# Mutations in a nanobody directed at a putative integrase

The target is a putative integrase from Pseudomonadota, possibly a single domain of it. The binding site spans helices and loops, and mixes acidic, aromatic and arginine side chains.

Target sequence: MTSLSEVNFKQNYQTHLKHLKLKGLQPKTVDAYSRAIRRFGEYFDHQLNDLSETQLLEYFSDLLETHSWSSVKLDLYGLKFFYIHVLHKLWLHLDLIKPPKPNACRTSSLLRKPSVCS

Starting nanobody (VHH) sequence: EVQLVESGGGVVQPGGSLRLSCAASGFTLYHYRMYWYRQAAGIERELIATITPGGNTRYVDSVKGRFTISRDNSENTMYLQMNSLRAEDTGLYYCARGERFTQGGSRKPEDIPHWGQGTLVTVSS

Folding the sequences together gives this model.
Amino acid sequence: MTSLSEVNFKQNYQTHLKHLKLKGLQPKTVDAYSRAIRRFGEYFDHQLNDLSETQLLEYFSDLLETHSWSSVKLDLYGLKFFYIHVLHKLWLHLDLIKPPKPNACRTSSLLRKPSVCS
Amino acid sequence: EVQLVESGGGVVQPGGSLRLSCAASGFTLYHYRMYWYRQAAGIERELIATITPGGNTRYVDSVKGRFTISRDNSENTMYLQMNSLRAEDTGLYYCARGERFTQGGSRKPEDIPHWGQGTLVTVSS
């Protein structure tokens, strides 16, 4: 039960991997960006070419419910890489997805427990 | 506790229609990849339809154009509308919950952790 979208995704995914190797990224980063695209593929039934800004916001909002900001940021970077180098499409601005401000954790040397630090 | 309860099965004549329901509790249904499986007597469970968290649907060829998977997020319920039923559609129908996020998970029944108890559909003249 292989669809045309699934065939296209597999081709694009292999291209994604080739570009990651050409950038000389660390193995952990290559793995994270590869995982990001596999996760997107499963979430959208391998139909990644025409995702709207609304669909992307919904995806990252959903992901934030179960993943850390650091993990979501890695997925965001992986998708950005994919859009630029594989799909050759303008990257959407997702400035609305920002990590928690680090100052709350760093300035708490006086033993306060900021709610966003773990 | 994760629970899935199927309902809507029954006896119907060939060419008839049924709508199955899968009521979910203990989790938010639209966050997860969801499946419909069926099992005829003496045969392994067969994946027949899936819906992704993003709302994309997929069907096995034998039910395409006849069955429609949908969900009602306000009722936390998934549906399977079955039209133009045939004798070979007879069996137990199960809903199953996949993963919320996956990187290429298995669709084999033994790898799926959450199932309903099934609802029987009998298509006979």

All structures and binding outcomes here are computed predictions, with no experimental support. Residues are numbered sequentially along each chain, not by an antibody scheme. Each mutant is made from, and compared with, the best design so far, called the parent sequence.

## G54D

Binder Gly54, in CDR2, forms a backbone-to-backbone hydrogen bond with target Tyr43. G54D seems to diminish predicted affinity, and the parent sequence stays. The mutant cannot be placed reliably on the target. Such a close backbone approach may leave little room for a side chain, particularly a charged one.

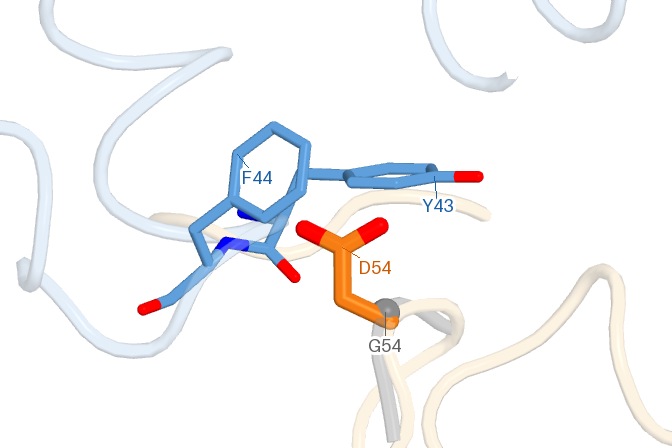
G54D overlaid on the parent pose, with the old residue in gray, the new one in orange, and target Tyr43 and Phe44 in blue. These views use one predicted model apiece and draw its polar contacts as dashes; the text counts only contacts that most of the models share.

## T102A

In CDR3, binder Thr102 rests against target Glu42. Benchmarked against the parent sequence, the T102A mutant ranks far higher for predicted binding and is carried forward. Ala102 only grazes target Arg38, Arg39 and Glu42, but binder Arg33 gains a salt bridge with target Asp45, and binder Asn56 now meets target Gln47. The smaller side chain probably lets neighboring loops settle closer.

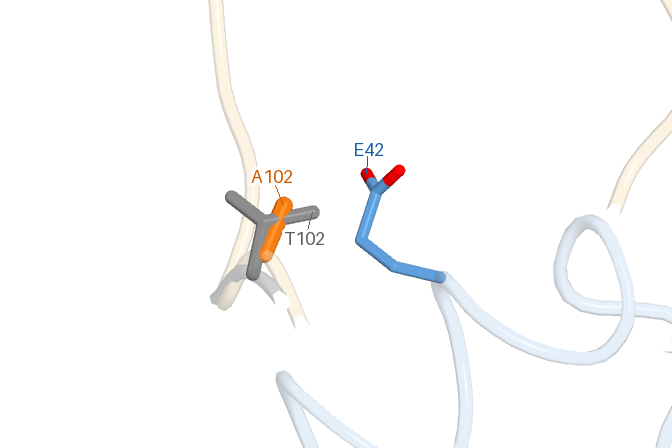
T102A beside target Glu42.

## R107N

Binder Arg107, in CDR3, makes only glancing contact with target Glu6, Glu42, Asp45 and His46. In silico, R107N should raise affinity for the target, and it joins the parent sequence. Asn107 has no persistent partner on the target, so the contacts do not explain the gain.

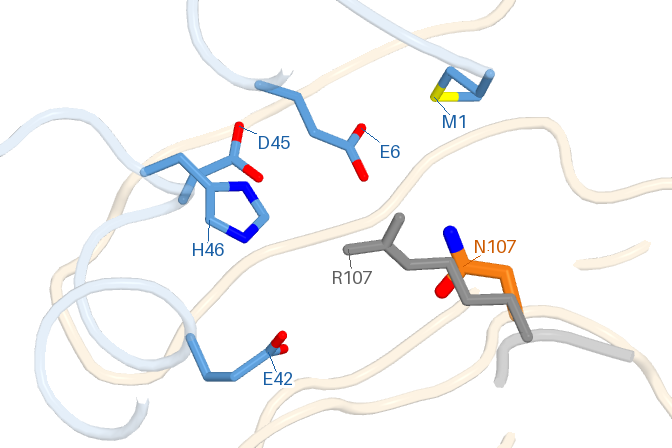
R107N with target Glu6, Glu42, Asp45 and His46.

## F101Y

Binder Phe101, in CDR3, nestles among target Arg39, Tyr43, Tyr59, Asp62, Leu63 and His67. F101Y is expected to leave the nanobody binding far less tightly, so phenylalanine stays. No dependable binding mode emerges. The largely hydrophobic pocket may lack the space or the hydrogen-bond partner that a buried hydroxyl needs.

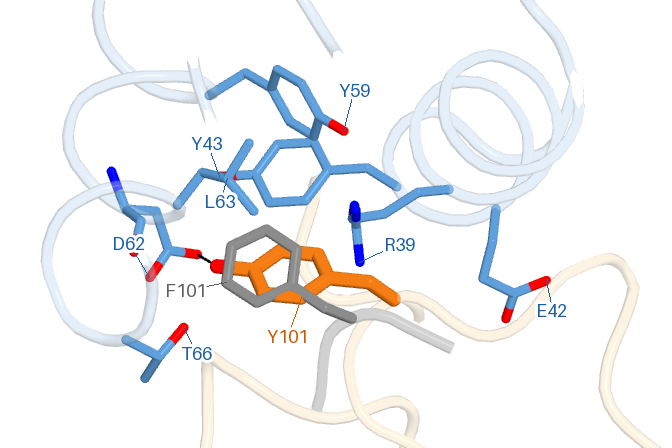
F101Y among target Arg39, Tyr43, Tyr59, Asp62 and Leu63.

## R58Y

Binder Arg58, in CDR2, forms salt bridges with target Glu6 and Asp45. It also lies against target Met1 and hydrogen-bonds to that residue's backbone and to target Ser3. R58Y seems to diminish predicted affinity sharply and is dropped. The mutant's position on the target is uncertain, plausibly because a neutral ring cannot replace arginine's pairing with the carboxylates.

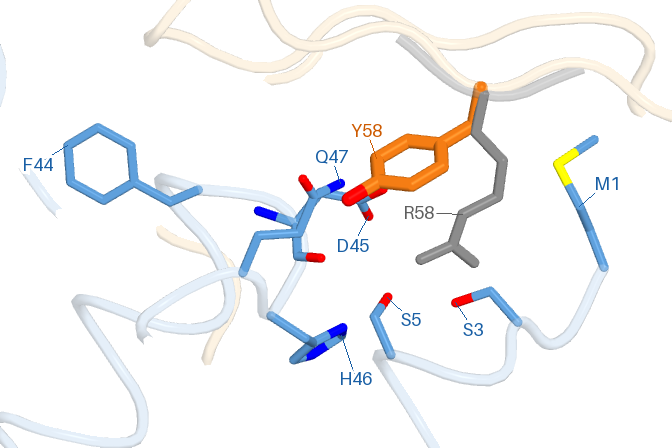
R58Y overlaid on the parent pose near target Met1, Ser3 and Asp45.

## G104Y

Binder Gly104, in CDR3, just brushes target Glu42. Compared with the parent sequence, the G104Y mutant ranks higher for predicted binding and is kept, along with T102A and R107N. Tyr104 lies against target Arg38 and hydrogen-bonds to it. The gain likely comes from adding a ring and a polar group where glycine offers no side chain.

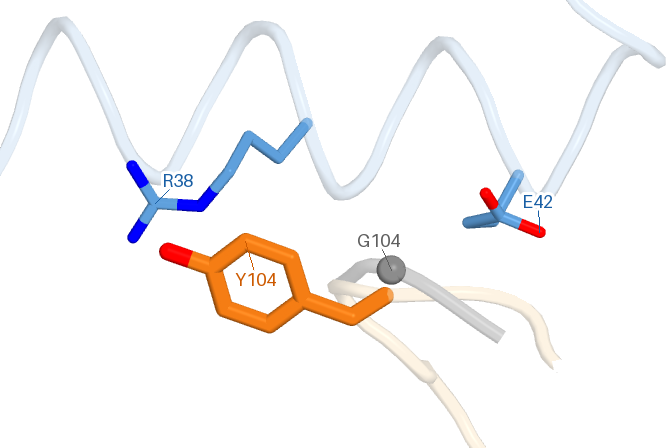
G104Y with target Arg38 and Glu42.

## R33W

Binder Arg33, in CDR1, makes salt bridges with target Glu42 and Asp45. In silico, R33W should greatly lower affinity for the target, and arginine is retained. The modelled complex has no reliable arrangement. Tryptophan is bulky and uncharged, which presumably suits this acidic patch poorly.

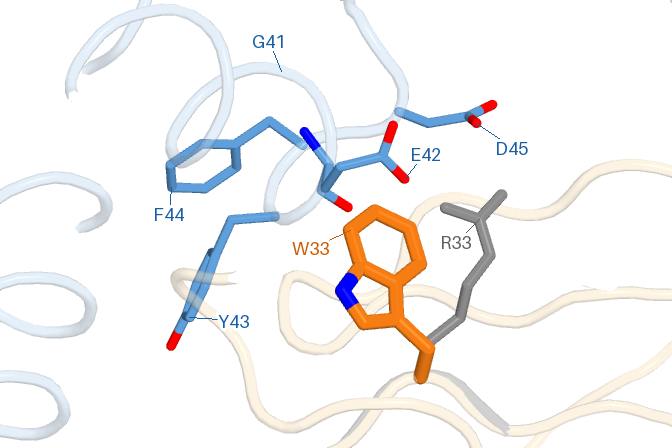
R33W overlaid on the parent pose near target Glu42, Tyr43 and Asp45.

## R100H

Binder Arg100, in CDR3, forms salt bridges with target Asp62 and Glu65 and leans on target Thr66. R100H probably leaves the modelled nanobody binding less tightly, and it is not kept. His100 hydrogen-bonds to Asp62 and Thr66 and still touches the latter, while binder Arg58 gains packing against target Asp45. These contacts apparently fail to make up for the lost salt bridges.

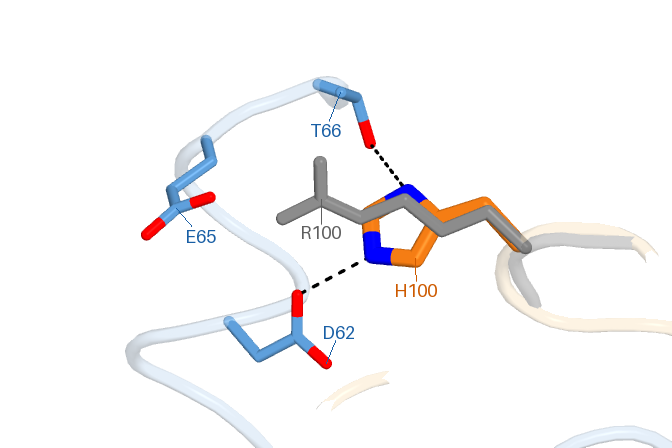
R100H with target Asp62, Glu65 and Thr66.

## Q103P

Binder Gln103, in CDR3, sits against target Arg35 and hydrogen-bonds to target Arg38. Q103P seems to reduce predicted affinity severely, so the parent sequence stands. No trustworthy placement is found. Proline removes the side-chain amide and restricts the backbone, and either effect could unsettle the loop.

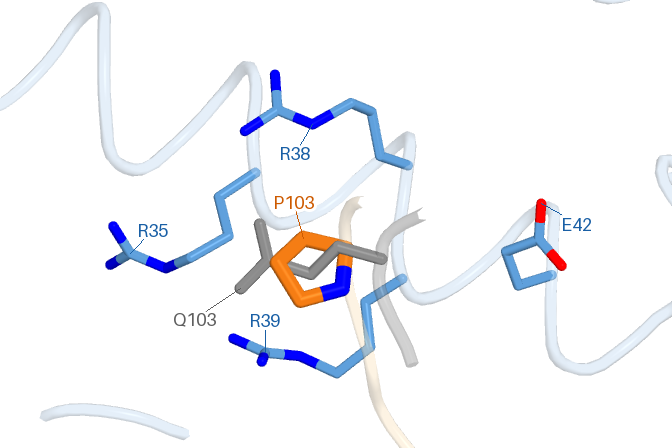
Q103P with target Arg35, Arg38, Arg39 and Glu42.

## R100K

Lysine here replaces binder Arg100, the partner of target Asp62, Glu65 and Thr66. Benchmarked against the parent sequence, the R100K mutant ranks far lower for predicted binding and is set aside. Its binding geometry is unresolved, although the positive charge is conserved. Together with R100H, this suggests that the position depends on arginine's reach and its flat, hydrogen-bonding guanidinium group.

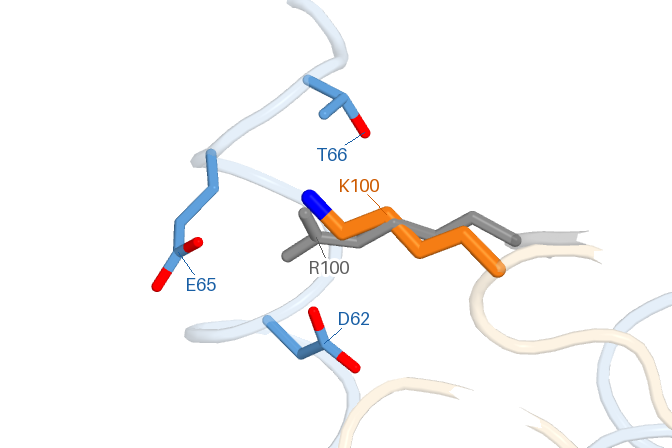
R100K overlaid on the parent pose near target Asp62, Glu65 and Thr66.

## P53G

Binder Pro53, in CDR2, presses against target Tyr43. In silico, P53G should lower affinity substantially, and proline stays. The mutant has no well-defined position on the target. Glycine removes the ring's packing surface and may loosen a turn whose neighboring residues hydrogen-bond to the Tyr43 backbone.

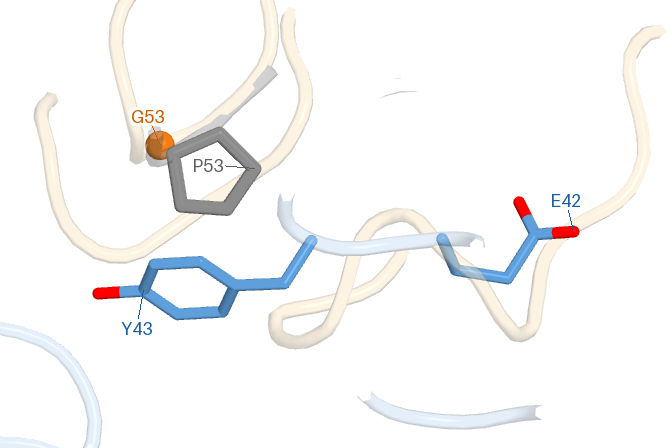
P53G overlaid on the parent pose near target Glu42 and Tyr43.

## F101Y in the G104Y background

F101Y recurs in a parent sequence that now carries Tyr104, with binder Phe101 still in the pocket around target Tyr43, Tyr59 and Leu63. The mutation is expected to leave binding much weaker and is again rejected. Placement remains unreliable, suggesting that the added contact with target Arg38 cannot offset a poor fit in the pocket.

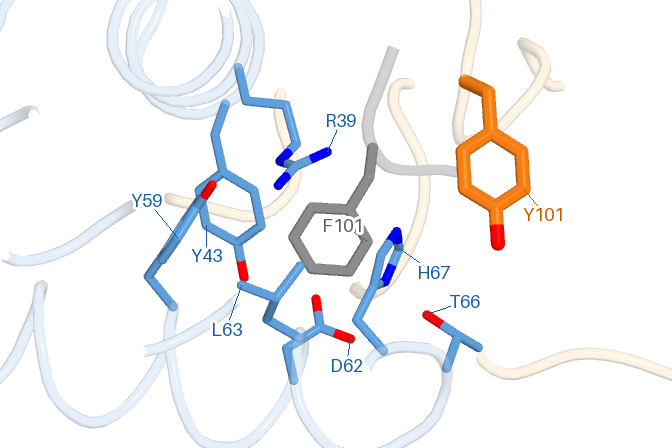
F101Y overlaid on the parent pose among target Tyr43, Tyr59, Leu63 and His67.

## N56I

Binder Asn56, in CDR2, lies against target Phe44 and Asp45. N56I seems to diminish predicted affinity and is not carried forward. Ile56 keeps only the Phe44 contact. Binder Arg58 gains packing on target Asp45, but binder Thr52 and Gly54 lose their hydrogen bonds to the target Tyr43 backbone, and binder His31 parts from target Asp62. Isoleucine branches close to the backbone and may push CDR2 out of position.

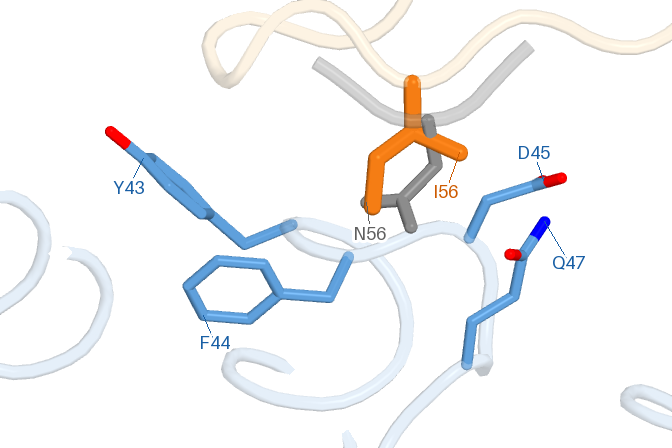
N56I with target Tyr43, Phe44, Asp45 and Gln47.

## R58Y in the G104Y background

Binder Arg58 still engages target Met1, Ser3, Glu6 and Asp45. Against this parent sequence, the R58Y mutant ranks far lower for predicted binding, and arginine remains. Once more no clear binding mode appears, consistent with a need for arginine's polar network in both backgrounds.

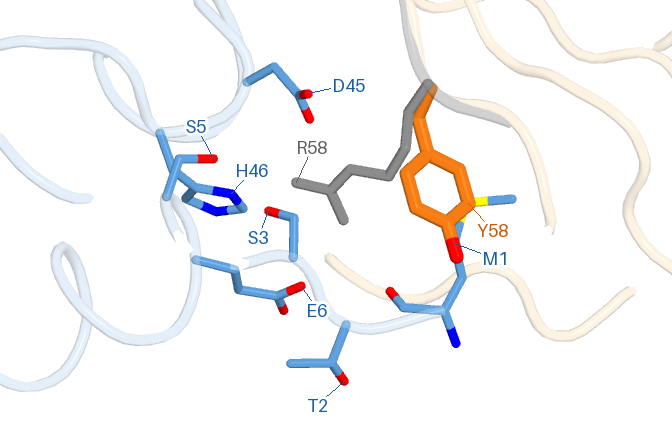
R58Y overlaid on the parent pose near target Met1, Ser3, Glu6 and Asp45.

## N56M

Methionine replaces binder Asn56, which touches target Phe44 and Asp45. In silico, N56M should not appreciably alter affinity, and the parent sequence is unchanged. Met56 keeps Phe44 and trades Asp45 for target Gln47. Since both isoleucine and methionine give up Asp45, their different outcomes probably reflect shape, with the flexible, unbranched chain fitting more easily.

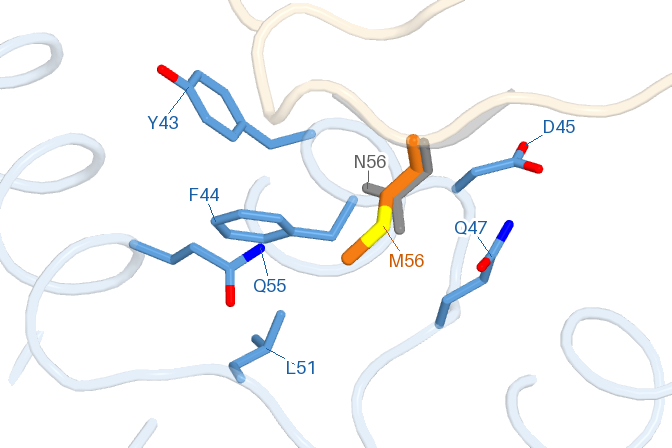
N56M with target Phe44, Asp45 and Gln47.

## T102A+R107N+G104Y

The best design carries T102A+R107N+G104Y. It ranks far above the start for predicted binding, and its interface is modelled with confidence.

Final sequence: EVQLVESGGGVVQPGGSLRLSCAASGFTLYHYRMYWYRQAAGIERELIATITPGGNTRYVDSVKGRFTISRDNSENTMYLQMNSLRAEDTGLYYCARGERFAQYGSNKPEDIPHWGQGTLVTVSS

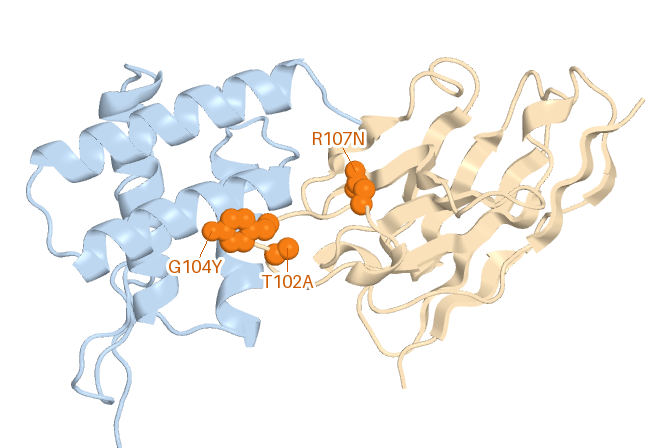
The final complex, with the target in pale blue, the binder in pale orange, and the side chains changed by T102A+R107N+G104Y as orange spheres.

## What the target asks of a binder

The predictions favor binder arginines facing the target's acidic residues: Arg33 at Glu42 and Asp45, Arg58 at Glu6 and Asp45, and Arg100 at Asp62 and Glu65. They also favor phenylalanine at binder position 101 for the largely hydrophobic pocket, and a Thr52–Pro53–Gly54 turn held close to target Tyr43. Binder Gln103 and Tyr104 supply hydrogen-bonding side chains for target Arg38. Elsewhere on the binder, a small alanine is preferred at 102 and asparagine over arginine at 107, while 56 accepts asparagine or methionine.

The predictions argue against replacing the salt-bridging arginines with aromatic residues, or even with lysine at 100. They also disfavor an added hydroxyl at 101, proline at 103, glycine at 53, aspartate at 54 and the branched isoleucine at 56.